# Mutating a nanobody against a Chryseobacterium PepSY-like protein

The target is the putative beta-lactamase-inhibitor-like PepSY-like domain-containing protein from Chryseobacterium.

Target sequence: MKYSITPINLNDMVNWNLISSRAIRKNIVGYITRHYPCVVVDSIEKTKTAYKINLLNDLKLIFTTNGSFVKSSF

Starting nanobody, numbered sequentially along the chain: QVQLQESGGGLVQPGGSLRLSCAASGTDSDLYAVGWYRQAPGKERELVASIVGDDIIRYAESVEGRFTISRDNVKNTLYLQMNSLKPEDTAMYYCRDHLDDSWGQGTQVTVSS

Modelled complex:
Amino acid sequence: MKYSITPINLNDMVNWNLISSRAIRKNIVGYITRHYPCVVVDSIEKTKTAYKINLLNDLKLIFTTNGSFVKSSF
Amino acid sequence: QVQLQESGGGLVQPGGSLRLSCAASGTDSDLYAVGWYRQAPGKERELVASIVGDDIIRYAESVEGRFTISRDNVKNTLYLQMNSLKPEDTAMYYCRDHLDDSWGQGTQVTVSS
Repeated sequence: MKYSITPINLNDMVNWNLISSRAIRKNIVGYITRHYPCVVVDSIEKTKTAYKINLLNDLKLIFTTNGSFVKSSF
Repeated sequence: QVQLQESGGGLVQPGGSLRLSCAASGTDSDLYAVGWYRQAPGKERELVASIVGDDIIRYAESVEGRFTISRDNVKNTLYLQMNSLKPEDTAMYYCRDHLDDSWGQGTQVTVSS
């Protein structure tokens, strides 16, 4: 592929429905859009207490299960 | 669950224009992360344009400068203004809500002399 960059959700293989609430998905996408507008989401993981969003630049974003940002790490 | 319905497709000559609409219904139909995709016969579905959050907009290179995506959050409607249409723009056009991973049924655009 020669050109266009995907939108912020960013990789069609990412399953945003792992996060069951639309409001929480919106909050997380909104955070990523504001703070990392050019960075592609690689994958999403859910634990009992958190959502972990892995970005393609190896940054990891941790959100609570209610969608509040907790921390970032490499 | 959001439901999406495309309209505005049709037959148009090369160089012509069309405006596609995608009406969102259902609860929480805010069109926060949305896009237009197209699929021509025998080809893979491809992104045409997207708009996310506070107007983060992206276009496929093949349509940049000719197509304009926009969103009306009062009417919960996504638009695609298509100008300078070419035969290679012929495809079924779909709108997609990325948050719910929901698709419309599509609207056909045919560009032919």

All structures and outcomes here are computed predictions, so experiments might show something different.

## Aspartate 30 to tryptophan

What happens when aspartate 30, in the binder's CDR1 loop, becomes tryptophan?

Result: The mutant ranks higher and becomes the working design. Asp30 forms salt bridges with target Arg22 and Lys26. Trp30 instead lies against Arg22, Ala23 and Lys26, with a backbone hydrogen bond to Arg22. Binder Val2 also gains contact with target Arg22, and binder His98 with target Leu10. Arginine and lysine have long hydrocarbon stems, which may suit a broad ring better than their charged tips suit an acid.

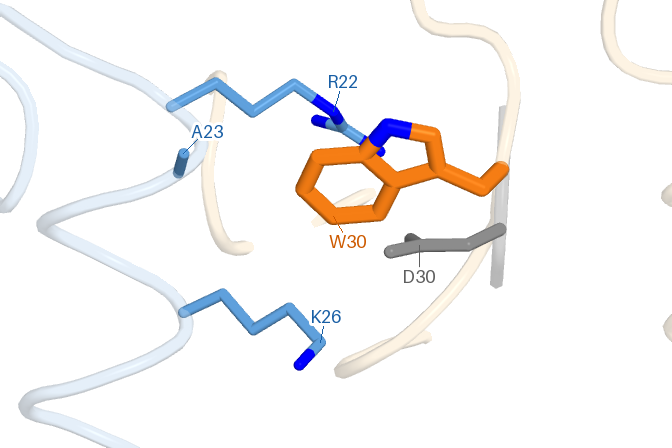
Aspartate 30 to tryptophan, with the old side chain gray, the new one orange, and target Arg22, Ala23 and Lys26 blue. The close-ups each come from a single predicted structure, whose polar contacts are dashed; some don't hold up in repeat predictions, and the text doesn't count them.

## Aspartate 28 to phenylalanine

How does CDR1 respond to changing aspartate 28 to phenylalanine?

Result: Predicted affinity falls sharply, so Asp28 stays. It makes a backbone hydrogen bond to target Arg22, whereas the mutant cannot be placed reliably on the target. A backbone bond need not depend on the side chain, so the aspartate may matter by shaping the loop.

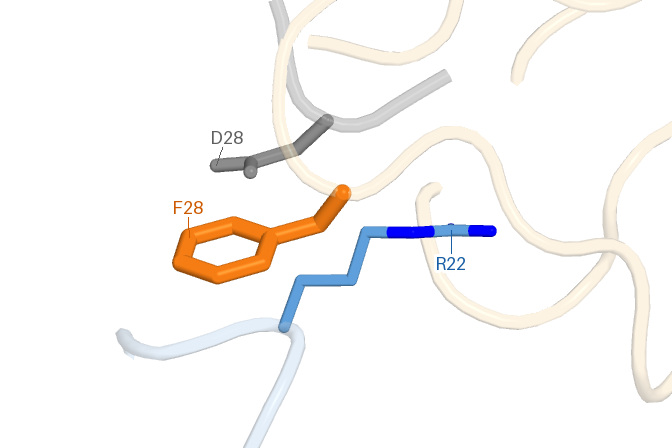
Aspartate 28 to phenylalanine, beside target Arg22.

## Leucine 99 to tyrosine

In the CDR3 loop, what follows from changing leucine 99 to tyrosine?

Result: This mutant ranks far lower than the working design and is dropped. Leu99 nestles among target Arg22, Arg25, Lys26 and Val29 and has a backbone hydrogen bond to Arg25. With tyrosine, no dependable binding arrangement emerges. The longer, polar-tipped ring probably fits this helical surface poorly.

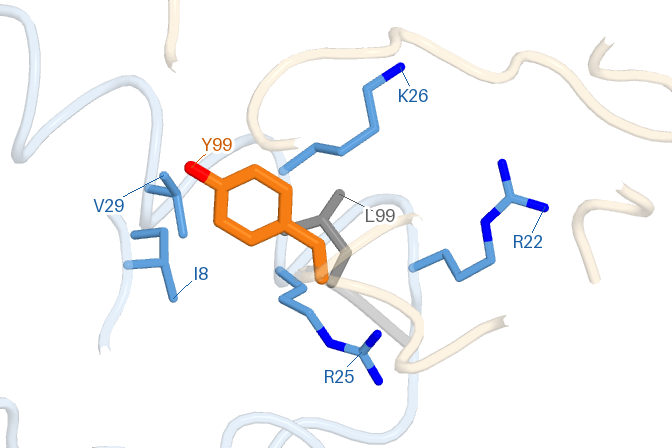
Leucine 99 to tyrosine, with target Ile8, Arg22, Arg25, Lys26 and Val29.

## Aspartate 101 to serine

Further along CDR3, what does aspartate 101 to serine do?

Result: Predicted affinity falls, and Asp101 is kept. The aspartate has no consistent target contact, yet the serine mutant's placement is uncertain. The contacts do not explain this loss.

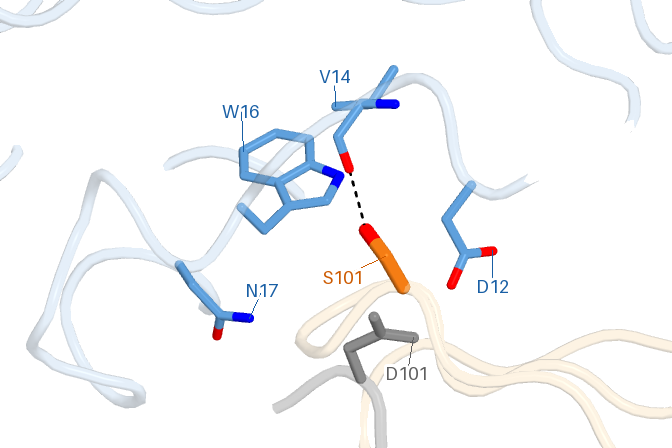
Aspartate 101 to serine, near target Asp12, Val14, Trp16 and Asn17.

## Valine 52 to proline

How does the binder fare when valine 52, in CDR2, changes to proline?

Result: It ranks higher, and Pro52 joins Trp30 in the working design. Val52 rests against target Thr33, while Pro52 meets target Pro7. Binder Asp54 also gains a salt bridge to target Arg34. Proline restricts the backbone, so it may hold CDR2 in a useful shape while supplying a nonpolar contact.

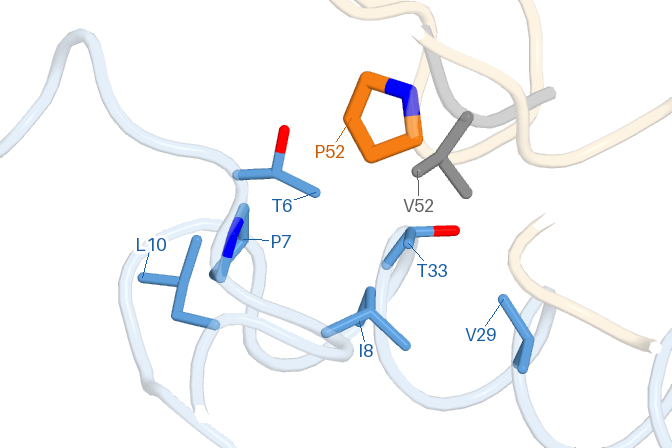
Valine 52 to proline, with target residues including Pro7, Ile8 and Thr33.

## Tryptophan 30 to arginine

Back in CDR1, what is the effect of tryptophan 30 to arginine?

Result: Predicted affinity falls, so Trp30 remains. Arginine keeps the backbone hydrogen bond to target Arg22 but gives up the ring's packing against Arg22, Ala23 and Lys26. Binder Val2 also loses its contact with Arg22. Lost packing is a likely cause, perhaps compounded by placing a positive charge beside a positive patch.

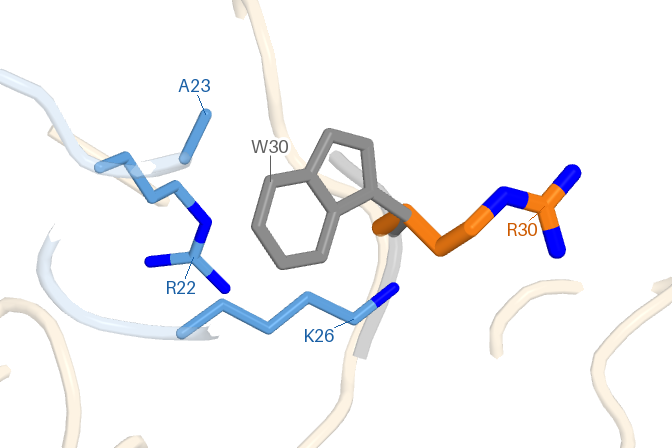
Tryptophan 30 to arginine, beside target Arg22, Ala23 and Lys26.

## Tyrosine 32 to serine

What if the CDR1 mutation is tyrosine 32 to serine?

Result: The mutant ranks much lower and is set aside. Tyr32 covers target Lys26, Val29 and Gly30, and with serine the model cannot settle on a bound position. Glycine leaves an open spot on a helix, which a ring can cover and serine is probably too short to reach.

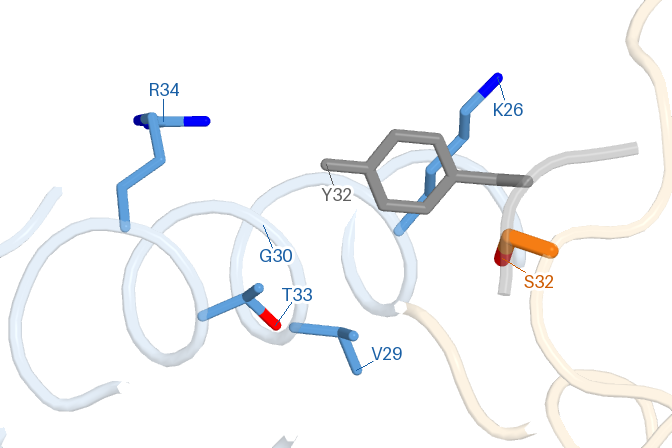
Tyrosine 32 to serine, with target Lys26, Val29, Gly30, Thr33 and Arg34.

## Leucine 31 to phenylalanine, arginine 96 to alanine, aspartate 101 to glycine

What comes of combining leucine 31 to phenylalanine in CDR1 with arginine 96 to alanine and aspartate 101 to glycine in CDR3?

Result: Predicted affinity falls steeply, and none is kept. In the working design, Leu31, Arg96 and Asp101 only graze target Arg22, Asp12 and Asn17, respectively. The mutant yields no trustworthy complex. These residues may support the loops, but no single mutation can be blamed.

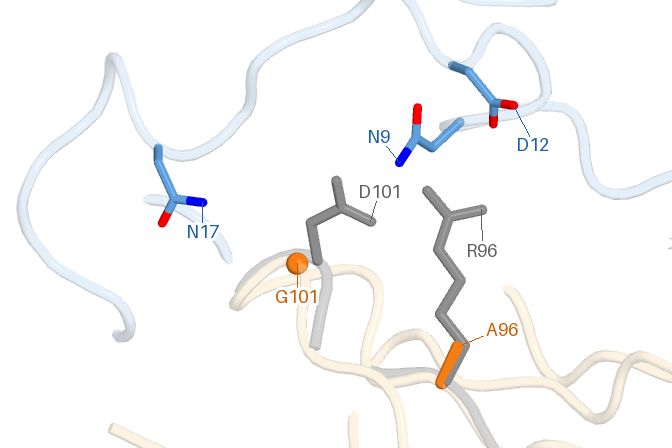
Arginine 96 to alanine and aspartate 101 to glycine, overlaid on the earlier design's pose near target Asn9, Asp12 and Asn17.

## Tyrosine 32 to leucine, aspartate 54 to tyrosine, aspartate 100 to glutamate

With one mutation per loop, how do tyrosine 32 to leucine, aspartate 54 to tyrosine and aspartate 100 to glutamate fare?

Result: Together they rank far lower, leaving the working design unchanged. Binder Tyr32 lies on the target helix at Lys26, Val29 and Gly30, and Asp54 pairs with target Arg34. Binder Asp100 presses against target Arg22, forms salt bridges with Arg22 and Arg25, and has a backbone hydrogen bond to Asn17. The mutant's placement is too uncertain to show what survives. Any of the mutations could contribute, since even glutamate moves the charge it preserves.

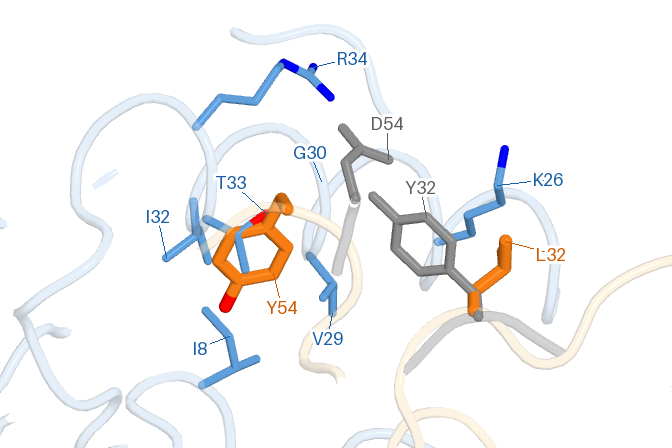
Aspartate 54 to tyrosine and tyrosine 32 to leucine, overlaid on the earlier design's pose, with target residues including Lys26, Gly30 and Arg34.

## Tyrosine 32 to serine, proline 52 to glycine, glycine 53 to serine

What happens when tyrosine 32 to serine comes with proline 52 to glycine and glycine 53 to serine in CDR2?

Result: A large fall in predicted affinity rules the set out. The working design has Tyr32 on the target helix, Pro52 against target Pro7 and Gly53 brushing target Thr33, while the mutant has no reliable bound structure. Ser32 causes a large fall alone, so it may be enough here, and the CDR2 mutations do not rescue it.

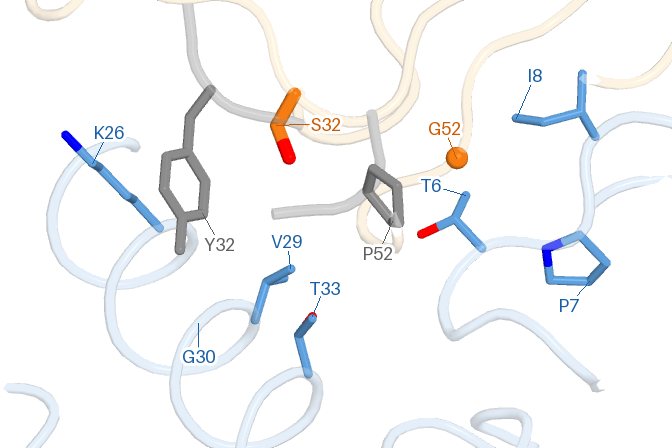
Proline 52 to glycine and tyrosine 32 to serine, with target residues including Pro7, Lys26, Val29 and Gly30.

## Aspartate 101 to tyrosine

How does CDR3 take a change from aspartate 101 to tyrosine?

Result: The mutant ranks lower, so Asp101 stays. Here the aspartate just skims target Asn17, whereas tyrosine packs against target Val14 and Asn15. Added contact is evidently not enough. Since serine also ranks lower, the aspartate's charge or its influence on loop shape may be what counts.

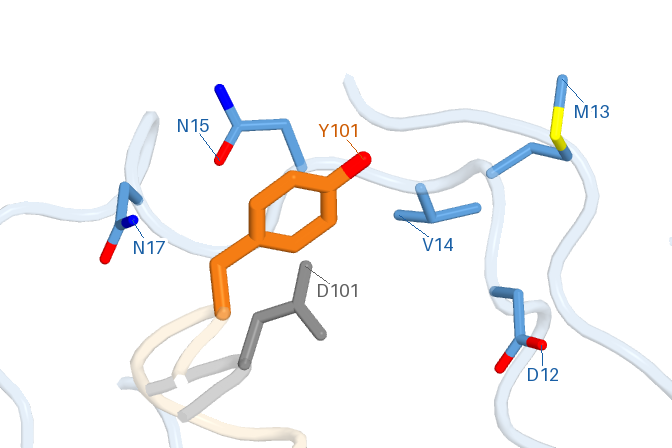
Aspartate 101 to tyrosine, with target residues including Val14, Asn15 and Asn17.

## Aspartate 54 to asparagine, arginine 58 to asparagine, leucine 99 to aspartate

What do aspartate 54 to asparagine and arginine 58 to asparagine in CDR2 do alongside leucine 99 to aspartate in CDR3?

Result: This combination ranks much lower and is discarded. Asn54 lacks the charge that pairs with target Arg34, and Arg58 has only glancing contact with target Tyr3, Ile5 and Pro37 to lose. Asp99 puts a charge where leucine meets target Val29 and the neighboring basic residues. No convincing complex emerges. Losing Leu99 is a plausible cause, though it is not isolated here.

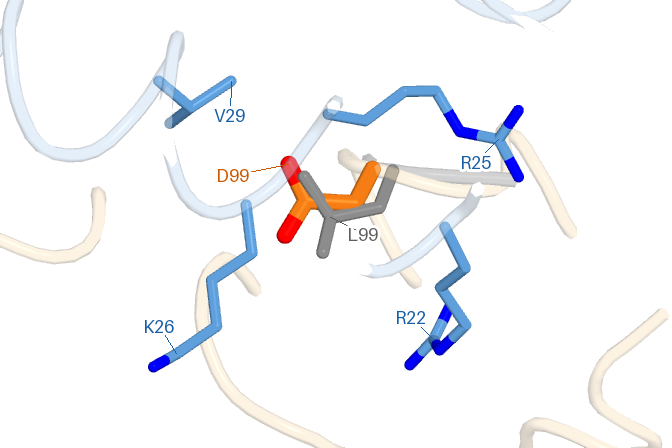
Leucine 99 to aspartate, overlaid on the earlier design's pose beside target Arg22, Arg25, Lys26 and Val29.

## Alanine 33 to serine

In CDR1, what is the effect of alanine 33 to serine?

Result: Predicted affinity falls, and the mutation is not adopted. Both side chains lightly touch target Val29, but binder Asp100 loses its backbone hydrogen bond to target Asn17. The local contacts explain little, although a hydroxyl may be poorly suited beside nonpolar valine.

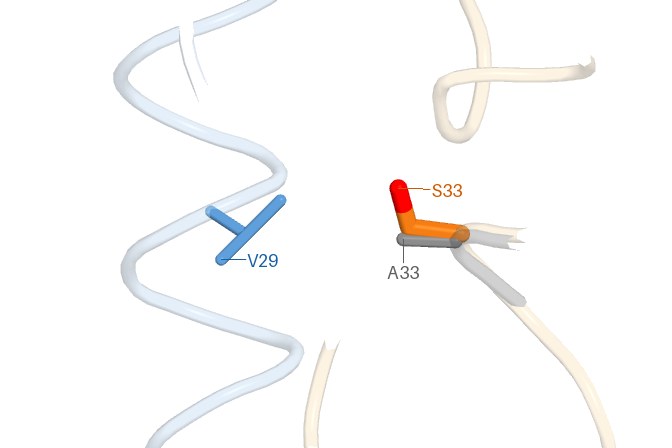
Alanine 33 to serine, beside target Val29.

## Tryptophan 30 to aspartate, tyrosine 32 to phenylalanine, proline 52 to valine

What if tryptophan 30 to aspartate and proline 52 to valine restore the starting residues, together with tyrosine 32 to phenylalanine?

Result: The mutant ranks lower than the working design, which stands. Asp30 trades packing for salt bridges to target Arg22 and Lys26, and Val52 leaves target Pro7 for faint contact with Val29 and Thr33. Phe32 keeps tyrosine's packing partners. Binder Asp28 gains packing against target Arg22, but the links from binder Val2, Asp54 and Asp100 to target Arg22, Arg34 and Asn17, respectively, disappear. The reversions could explain the fall, leaving phenylalanine's own effect unknown.

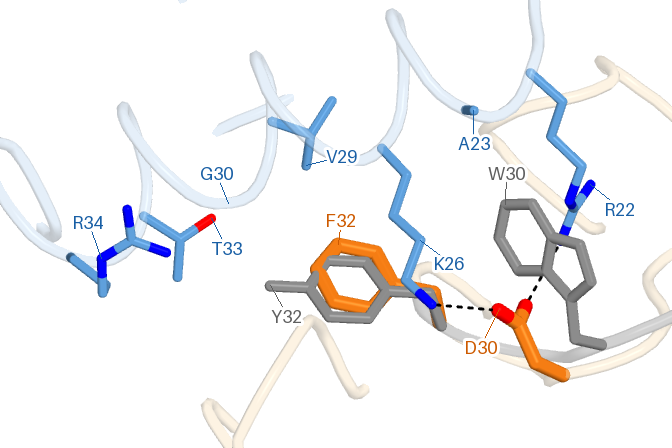
Tyrosine 32 to phenylalanine and tryptophan 30 to aspartate, with target residues including Arg22, Lys26, Val29 and Gly30.

## Alanine 33 to tryptophan, serine 50 to leucine, arginine 58 to serine

How does alanine 33 to tryptophan in CDR1 fare with serine 50 to leucine and arginine 58 to serine in CDR2?

Result: Predicted affinity rises, and all three enter the working design. Where Ala33 only grazes target Val29, Trp33 packs against Asn9, Trp16 and Val29. Neither Ser50 nor Leu50 holds a steady contact, and Ser58 keeps only a light touch on target Ile5. The binder shifts, separating its Asp54 from target Arg34, Ile56 from Thr33, and Leu99 from Val29. The new ring may outweigh those losses, but the credit belongs to the set.

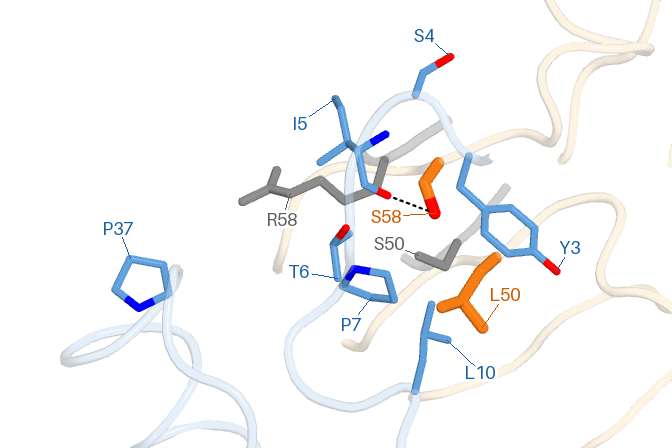
Arginine 58 to serine and serine 50 to leucine, with target residues including Tyr3, Ile5, Pro7 and Pro37.

## Tyrosine 59 to lysine

At the edge of CDR2, what does tyrosine 59 to lysine do?

Result: The mutant ranks higher and becomes the working design. Tyr59 brushes target Lys2 and Ser4, while Lys59 has no lasting target contact. The binder shifts again: Trp33 gains a hydrogen bond to target Asn9, Gly53 a backbone hydrogen bond to target Thr33, and Asp55 a salt bridge to target Lys26. The benefit therefore seems indirect, arising from how the binder sits.

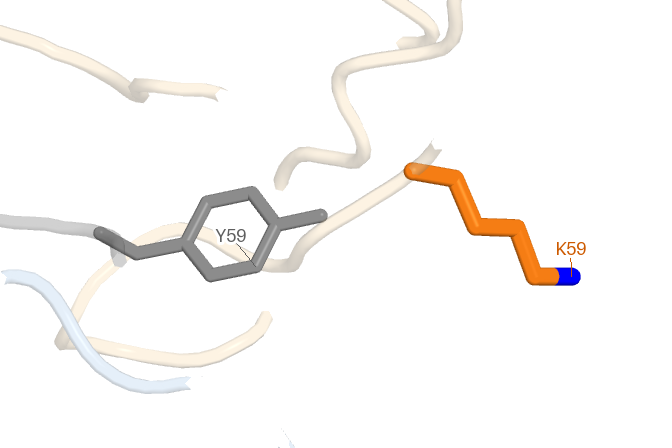
Tyrosine 59 to lysine, with the old binder overlaid on the new pose and no target residue near enough to draw.

## The final design and what the target favors

The best design overall carries Trp30, Trp33, Leu50, Pro52, Ser58 and Lys59. It ranks far higher than the start, and its interface is predicted with confidence.

Final sequence: QVQLQESGGGLVQPGGSLRLSCAASGTDSWLYWVGWYRQAPGKERELVALIPGDDIISKAESVEGRFTISRDNVKNTLYLQMNSLKPEDTAMYYCRDHLDDSWGQGTQVTVSS

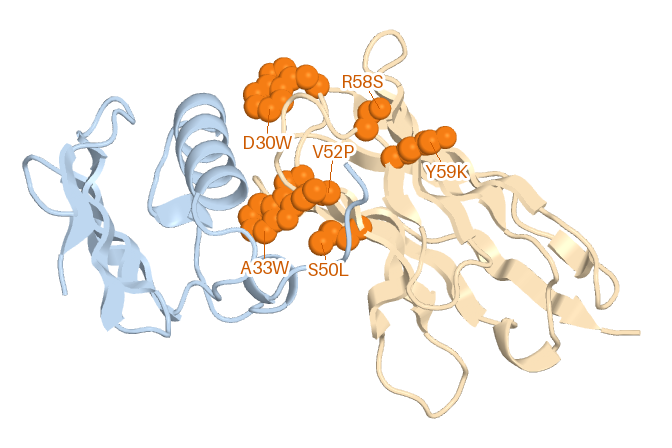
The final complex, with the target pale blue, the binder pale orange and side chains that differ from the start as orange spheres.

The predictions favor a binder that covers the target helix from Arg22 to Gly30 with aromatic and nonpolar side chains: tryptophan at binder position 30, a ring such as tyrosine at 32, and leucine at 99. Acids complement this packing, with binder Asp97 pairing with target Arg22, Asp100 with Arg22 and Arg25, and Asp55 with Lys26.

Toward the target's N-terminus, they favor binder Trp33, Leu50 and Ser58 as a set. In the final complex, Trp33 reaches target Ile8, Asn9, Trp16 and Val29, and Leu50 meets Ile5 and Asn9. Binder Pro52 and Lys59 are also favored, possibly for their effects on loop shape and orientation.

The predictions argue against a charged residue at binder position 30, serine at 32 or 33, and tyrosine at 99. They also favor leaving Asp28 and Asp101 in place, even though these side chains show little direct contact with the target.